# Binder design against a Poaceae BTB domain-containing protein

The target is a BTB domain-containing protein from Poaceae.

Target sequence: MKEGKEDMKPEVFKALLRFAYTGLLPETRKDQDVTCQHLLVAADRYGMRRLKLICEEKLCECINVGSAAIVLALAEQHRCEGLKKACFDFLAAPANLRAVVATEGFQHLSRSCPSLMAEVITMSLGIS

Starting minibinder sequence: METEKERIKRERREELKIAAKIGVKLLKNGISPKKLYEMAEEAVKEYGEEISPEEFLKEVEENA

This is the structural model for those sequences.
């Protein structure tokens, strides 16, 4: 496992460069969800507001059991209010919440972001 | 008075400048200039004629 290099992966850079040339991101699928997560981080870091908003919108569309905890953490870290709400809407379904709490991403989130855990618990008690 | 098409071109050039700054970080982390050129080539195939891979590399060098 590689140690310590926190640089952008070539595939993420290719997508960013394509966006800069075309104004478009490819259609999001399973592997593209991870690329879009990395693009969100890069867009926020480098001040690419239009790309950040597009990534937020695409991630809202692709929330699933495997990604929900990771995307929620990203939304909190990068102040993506709409994306955070979309994650909570996904988790509001009991079957989704039950599946997500079993993921490694959720277990990591519970240790790193206690305030998000309090929000998840509050939601699970019926926030509608 | 700037047209919609002219504004879009200007915004994309600004975004390419940001991409060039990121390209500098990739070079520092070991990607070769040849590989960086190849990535720009792939992106241009979808975009057409606006900015060549050579122009992109010049932006990278200016931000190095």
């Amino acid at each position: 496992m590689k140690e310590g290099k926190e640089d952008m992966k070539p595939e993420v850079f290719k997508a960013l460069l394509r966006f800069a040339y075309t104004g478009l991101l490819p259609e999001t699928r399973k592997d593209q969800d991870v690329t879009c997560q990395h693009l969100l981080v890069a867009a926020d870091r480098y001040g690419m507001r239009r790309l950040k908003l597009i990534c937020e919108e695409k991630l809202c569309e692709c929330i699933n059991v495997g990604s929900a905890a990771i995307v929620l953490a990203l939304a909190e870290q990068h102040r993506c209010e709409g994306l955070k709400k979309a994650c909570f809407d996904f988790l509001a379904a009991p079957a989704n919440l039950r599946a997500v709490v079993a993921t490694e991403g959720f277990q990591h989130l519970s240790r790193s972001c206690p305030s998000l855990m309090a929000e998840v618990i509050t939601m699970s008690l019926g926030i509608s | 008075m700037e047209t919609e098409k002219e504004r879009i071109k200007r915004e994309r050039r600004e975004e390419l400048k940001i991409a060039a700054k990121i390209g500098v970080k990739l070079l520092k982390n070991g990607i070769s200039p040849k590989k960086l050129y190849e990535m720009a080539e792939e992106a241009v195939k979808e975009y057409g004629e606006e900015i060549s891979p050579e122009e992109f590399l010049k932006e990278v060098e200016e931000n190095a």

Every structure is a prediction, and every reported effect comes from a computed assessment of the modelled interface rather than a measurement.

## Variant 1: N29->D + K35->S

Predicted binding is essentially unchanged, so the starting design is kept. In binder helix 1, N29 hydrogen-bonds to target D7, whereas D29 puts a negative charge beside that acidic residue. The expected repulsion has no evident net cost, perhaps because D7 lies in a loop that can adjust. Binder position 35, in helix 2, makes no lasting target contact as lysine or serine.

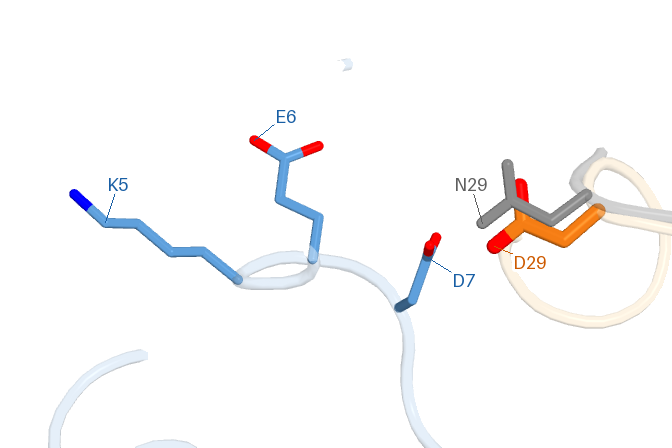
Binder N29->D near target K5, E6 and D7, with the old side chain gray, the new one orange and the target residues blue. Each close-up shows one of several predicted models, with close polar atoms joined by dashes; the discussion ignores those that don't recur across predictions.

## Variant 2: R12->E + M39->F

This pair leaves predicted binding about the same and is not kept. R12, in binder helix 1, rests on target T22 and hydrogen-bonds to its backbone. E12 trades those contacts for a salt bridge with target R50. In binder helix 2, F39 covers the same target residues as methionine: P10, F13 and K14. Both changes may be neutral, or their effects may cancel.

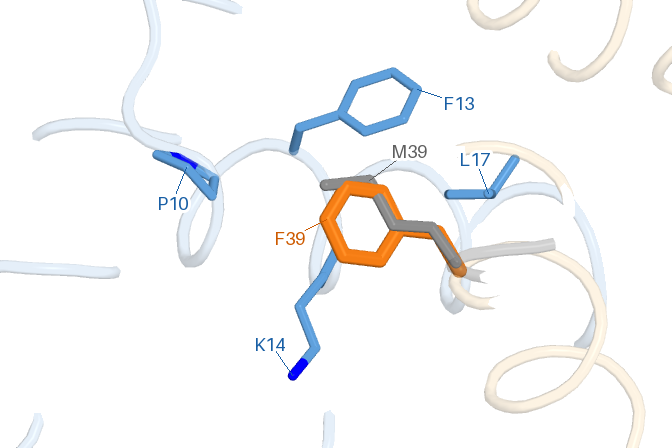
Binder M39->F with target P10, F13, K14 and L17.

## Variant 3: E15->L + A19->S + F56->L

Predicted binding is effectively unchanged, and the starting design stays. In binder helix 1, L15 keeps the glutamate's packing against target F19, A20 and M48 but cannot form its salt bridge with target R50. Binder E11 picks up that partner, which may compensate. S19, in the same helix, settles against target F13, which alanine only grazes. In binder helix 3, the smaller L56 keeps target L17 but loses target F13.

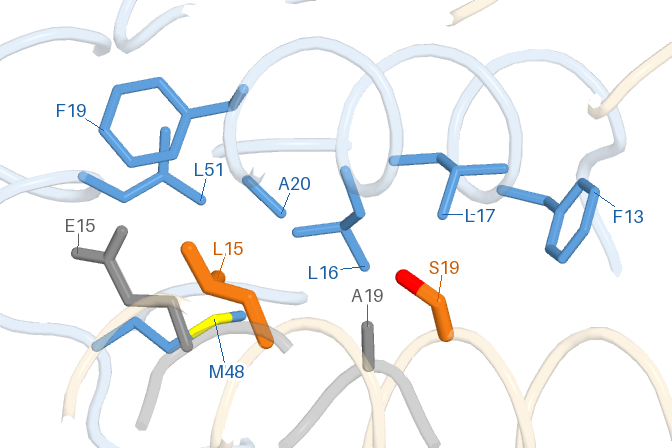
Binder E15->L + A19->S with target F13, L16, L17, F19, A20 and M48.

## Variant 4: R12->Y + N29->R

Here predicted binding is reduced, and the pair is dropped. The changes replace two hydrogen-bonding residues of binder helix 1: R12, which reaches the target T22 backbone, and N29, which reaches target D7. An arginine might be expected to suit D7, but the complex cannot be modelled reliably, so the new contacts are unknown.

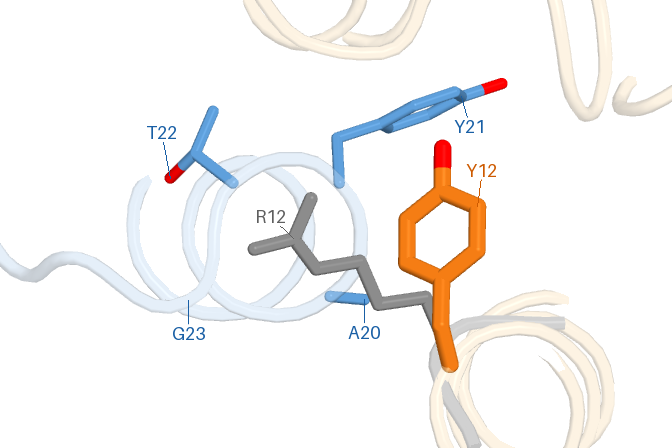
Binder R12->Y with target A20, Y21, T22 and G23.

## Variant 5: R12->H + E15->F

Predicted binding is reduced relative to the starting design, which is retained. Histidine has a shorter reach than binder R12, and phenylalanine puts a bulky, uncharged ring where binder E15 pairs with target R50. The binder's placement is too uncertain to show which change matters.

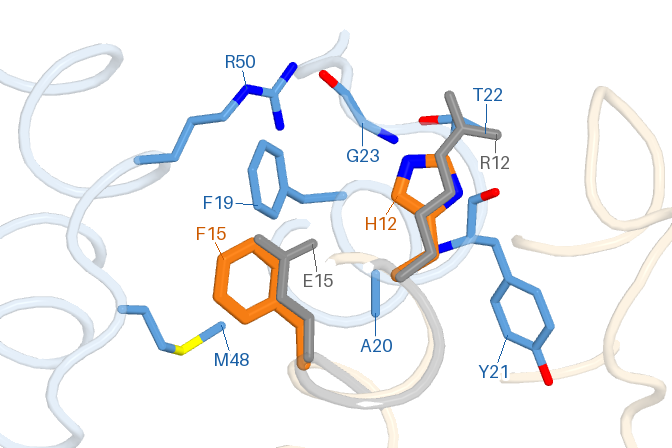
Binder R12->H + E15->F with target F19, A20, Y21, T22, G23, M48 and R50.

## Variant 6: R12->M + I18->L

The result is reduced predicted binding, and neither change is kept. Methionine lacks the polar group that binder R12 offers the target T22 backbone. Leucine alters the branching at position 18 of binder helix 1, where isoleucine lies against target M48. No dependable model of the complex emerges, so the cause remains open.

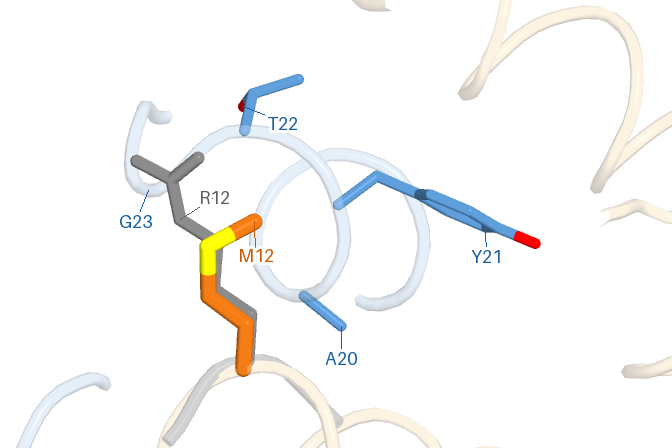
Binder R12->M with target A20, Y21, T22 and G23.

## Variant 7: R12->H + M39->F + I51->P

Predicted binding is greatly improved, and all three changes pass into the best design so far. Binder H12 gives up the arginine's contacts with target T22, instead hydrogen-bonding to the target A20 backbone and lying against target Y21. Binder F39 again covers target P10, F13 and K14. In the binder loop after helix 2, P51 keeps the isoleucine's packing and backbone hydrogen bond with target Y21.

Proline restricts the backbone and may hold this loop in a shape that suits the tyrosine. It is the only change not tried earlier, but the gain could depend on the combination.

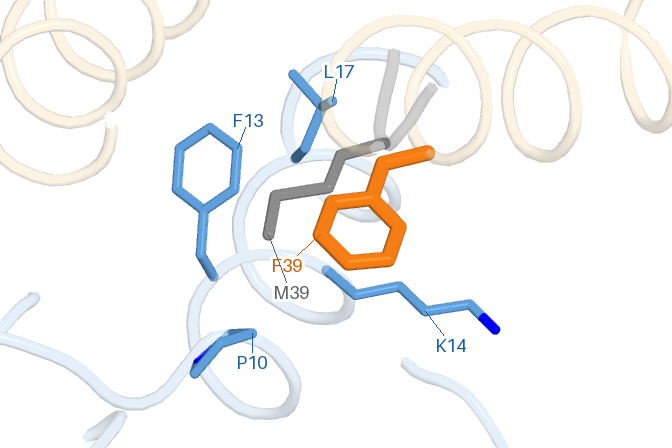
Binder M39->F with target P10, F13, K14 and L17.

## Variant 8: E15->L + A43->L

Against the best design so far, predicted binding is sharply reduced, and the pair is discarded. Binder L15 keeps its nonpolar contacts but loses the salt bridge with target R50. In binder helix 2, A43 touches target Y21, while L43 also reaches target L17 and R18. Since E15->L is tolerated in variant 3, crowding at position 43 is a plausible cause, although the accompanying residues differ.

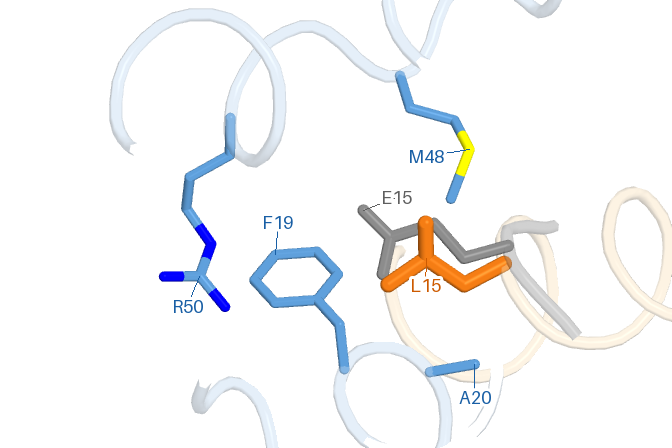
Binder E15->L with target F19, A20, M48 and R50.

## Variant 9: E15->D + E49->A

These changes improve predicted binding, and both are carried forward. The shorter binder D15 stays against target A20 and M48 but loses target F19 and, in this model, the R50 salt bridge. In the binder loop, E49 has no stable target contact, whereas A49 packs against target Y21. Binder H12 shifts from target A20 and Y21 to G23. The new nonpolar contact with the tyrosine may outweigh the losses, though neither change is tested alone.

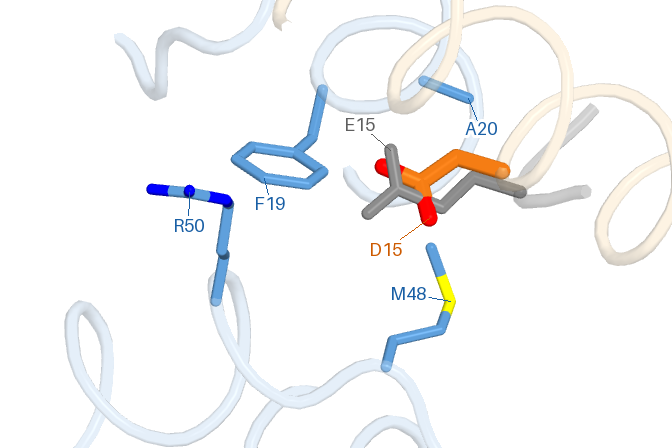
Binder E15->D with target F19, A20, M48 and R50.

## Variant 10: I22->V + Y47->Q + S52->Q

A large reduction in predicted binding follows, so variant 9 remains the best design so far. In binder helix 1, I22 fits among target M8, F13, L16 and Y46, and valine, one carbon smaller, no longer reaches L16. In the binder loop, Q47 still touches target T22 but lacks the tyrosine's hydrogen bond to target R18. Binder Q52 gains a backbone hydrogen bond to target Y21, which serine only brushes, while binder P51 loses its own. Looser hydrophobic packing and a rearranged loop could both contribute.

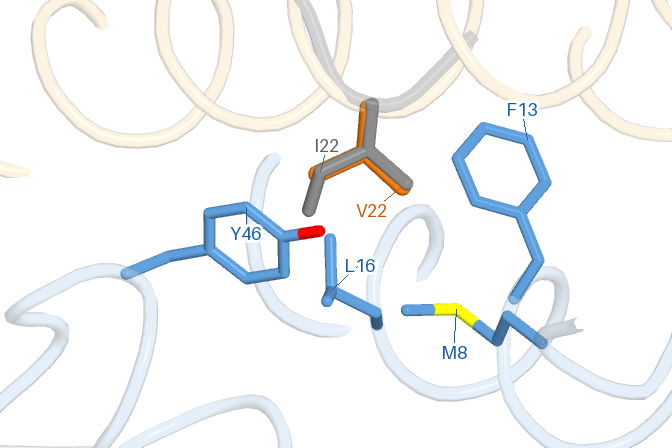
Binder I22->V with target M8, F13, L16 and Y46.

## Variant 11: A40->T + P51->F + P53->A

Predicted binding is strongly reduced, and the changes are set aside. In binder helix 2, T40 contacts target L17 in place of the alanine's partner, target Y21. Binder F51 preserves both proline contacts with Y21, while A53, in binder helix 3, loses a faint one. Binder D15 gains a salt bridge with target R50, so the contacts do not readily explain so large a drop. Removing two prolines may loosen the backbone beside the tyrosine.

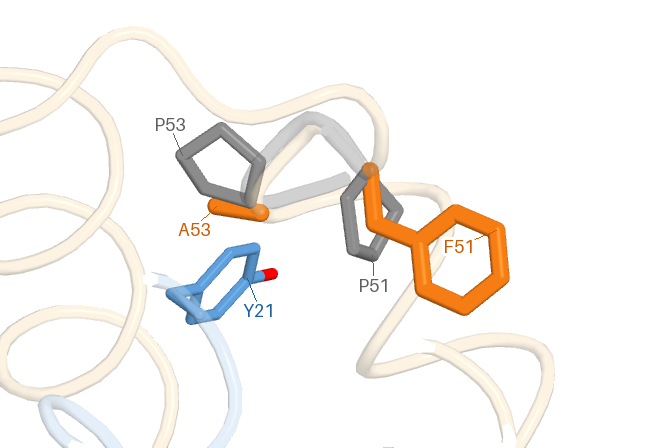
Binder P51->F + P53->A with target Y21.

## Variant 12: N29->S + F39->N

This variant has greatly reduced predicted binding and is not kept. Binder position 29 exchanges a hydrogen bond to the target E6 backbone for one to target D7. Binder N39 retains only target F13, losing P10 and K14. A small polar amide is a poor cover for the proline, the aromatic ring and the lysine's carbon chain, which makes F39->N the likelier cause.

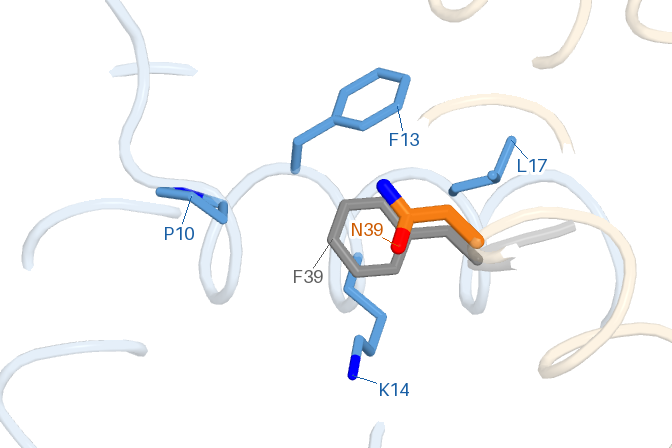
Binder F39->N with target P10, F13, K14 and L17.

## Variant 13: L16->V + E46->K + E50->K

Predicted binding is reduced by a wide margin, leaving variant 9 in place. In binder helix 1, L16 touches target A20 and Y21, but V16 reaches only A20. In the binder loop, K46 loses the glutamate's salt bridge with target R18, and position 50 only skims target Y21 with either charge. Binder P51 also loses its backbone hydrogen bond to Y21. Two charge reversals may make the loop a poorer match for the nearby target arginine.

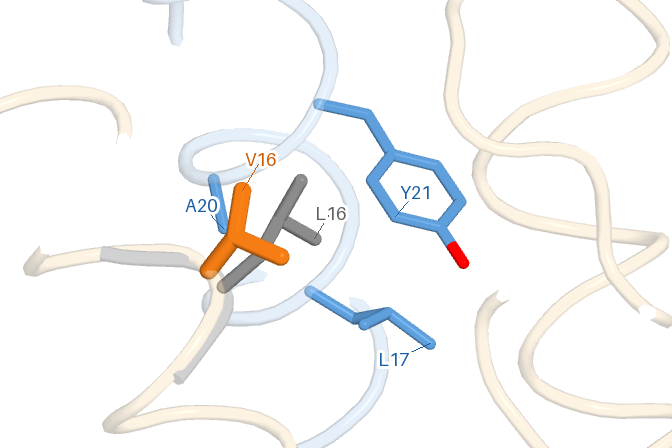
Binder L16->V with target L17, A20 and Y21.

## Variant 14: I31->M + E50->L

The pair produces a large reduction in predicted binding and is dropped. In the loop after binder helix 1, M31 touches target P10 just as isoleucine does. Binder L50, like the glutamate, has only marginal contact with target Y21. Binder R7 comes near the like-charged target R49, but the contacts otherwise offer little explanation. Variant 13 also removes binder E50, so that residue may matter indirectly.

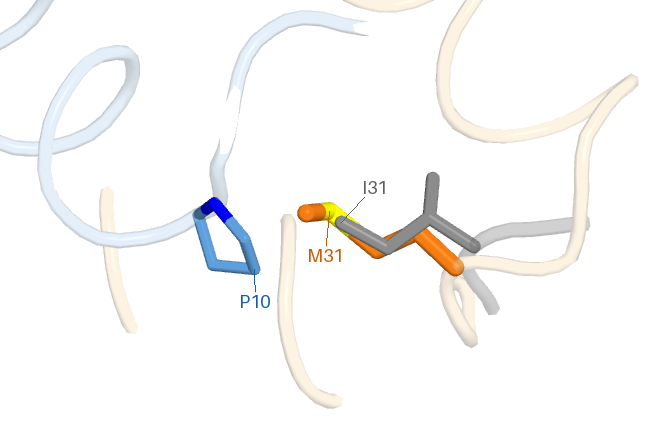
Binder I31->M with target P10.

## Variant 15: V44->I + P51->Y

Predicted binding is reduced, and variant 9 is retained. In binder helix 2, I44 lies against target Y21 as valine does. Binder Y51 also touches Y21, but the backbone hydrogen bond passes to binder S52. Two larger side chains may crowd the target tyrosine, or the loop may miss the proline's rigidity.

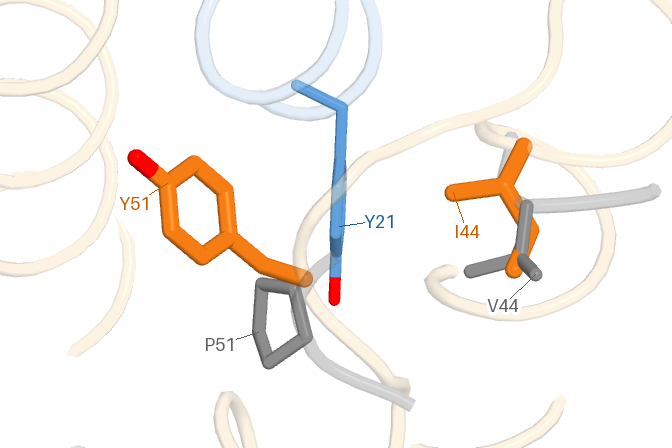
Binder V44->I + P51->Y with target Y21.

## Variant 16: L16->V + V44->A

With this pair, predicted binding is improved, and both changes are adopted. Binder V16 keeps target A20 and Y21, and binder A44 still touches Y21. No contact is gained, while binder H12 loses target G23, binder Y47 loses target T22, and binder E46 loses its salt bridge with target R18. Smaller side chains may let the tyrosine sit more comfortably between the binder helices.

L16->V also appears in variant 13, so that loss probably reflects the lysines or the absence of V44->A. The E46 salt bridge itself seems dispensable.

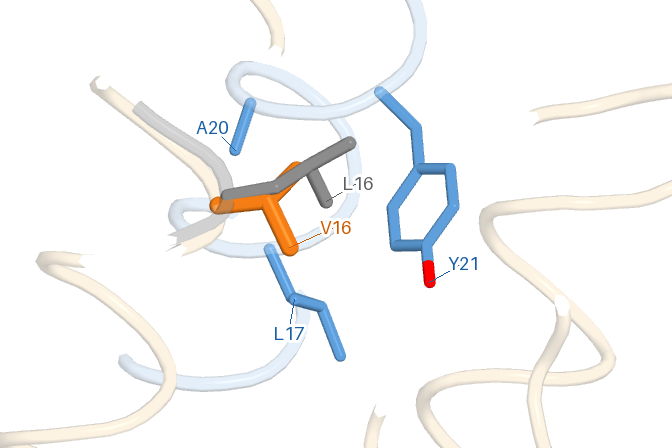
Binder L16->V with target L17, A20 and Y21.

## Final design

Variant 16 is the best overall, with a confidently modelled interface and greatly improved predicted binding over the start. It carries R12->H + E15->D + L16->V + M39->F + V44->A + E49->A + I51->P.

Final sequence: METEKERIKREHREDVKIAAKIGVKLLKNGISPKKLYEFAEEAAKEYGAEPSPEEFLKEVEENA

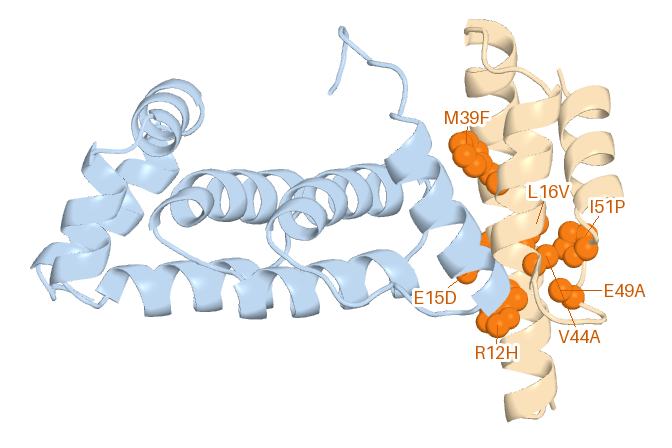
The whole final complex, with the target pale blue, the binder pale orange and side chains that differ from the start as orange spheres.

## What this target wants from a binder

The predictions favor a close fit around target Y21, using compact binder residues V16, A43 and A44, with H12 alongside and P51 supplying packing and a backbone hydrogen bond. Every variant that enlarges position 43 or 44, or replaces P51, has reduced predicted binding, although each carries other changes too.

Around target F13, the models favor substantial hydrophobic side chains: binder I22, L26, L36 and F39. I22 also reaches target M8, L16 and Y46, while binder I18 covers target M48 and binder F56 meets target L17. Shortening position 22 or making position 39 small and polar is best avoided.

At the edges, binder E11 and D15 pair with target R50, binder E42 pairs with target K14, and binder N29 hydrogen-bonds to target D7. Individual salt bridges appear exchangeable, but the predictions favor keeping binder positions 46 and 50 acidic. Overall, they favor hydrophobic cover over target F13 and room for target Y21 more than any single polar contact.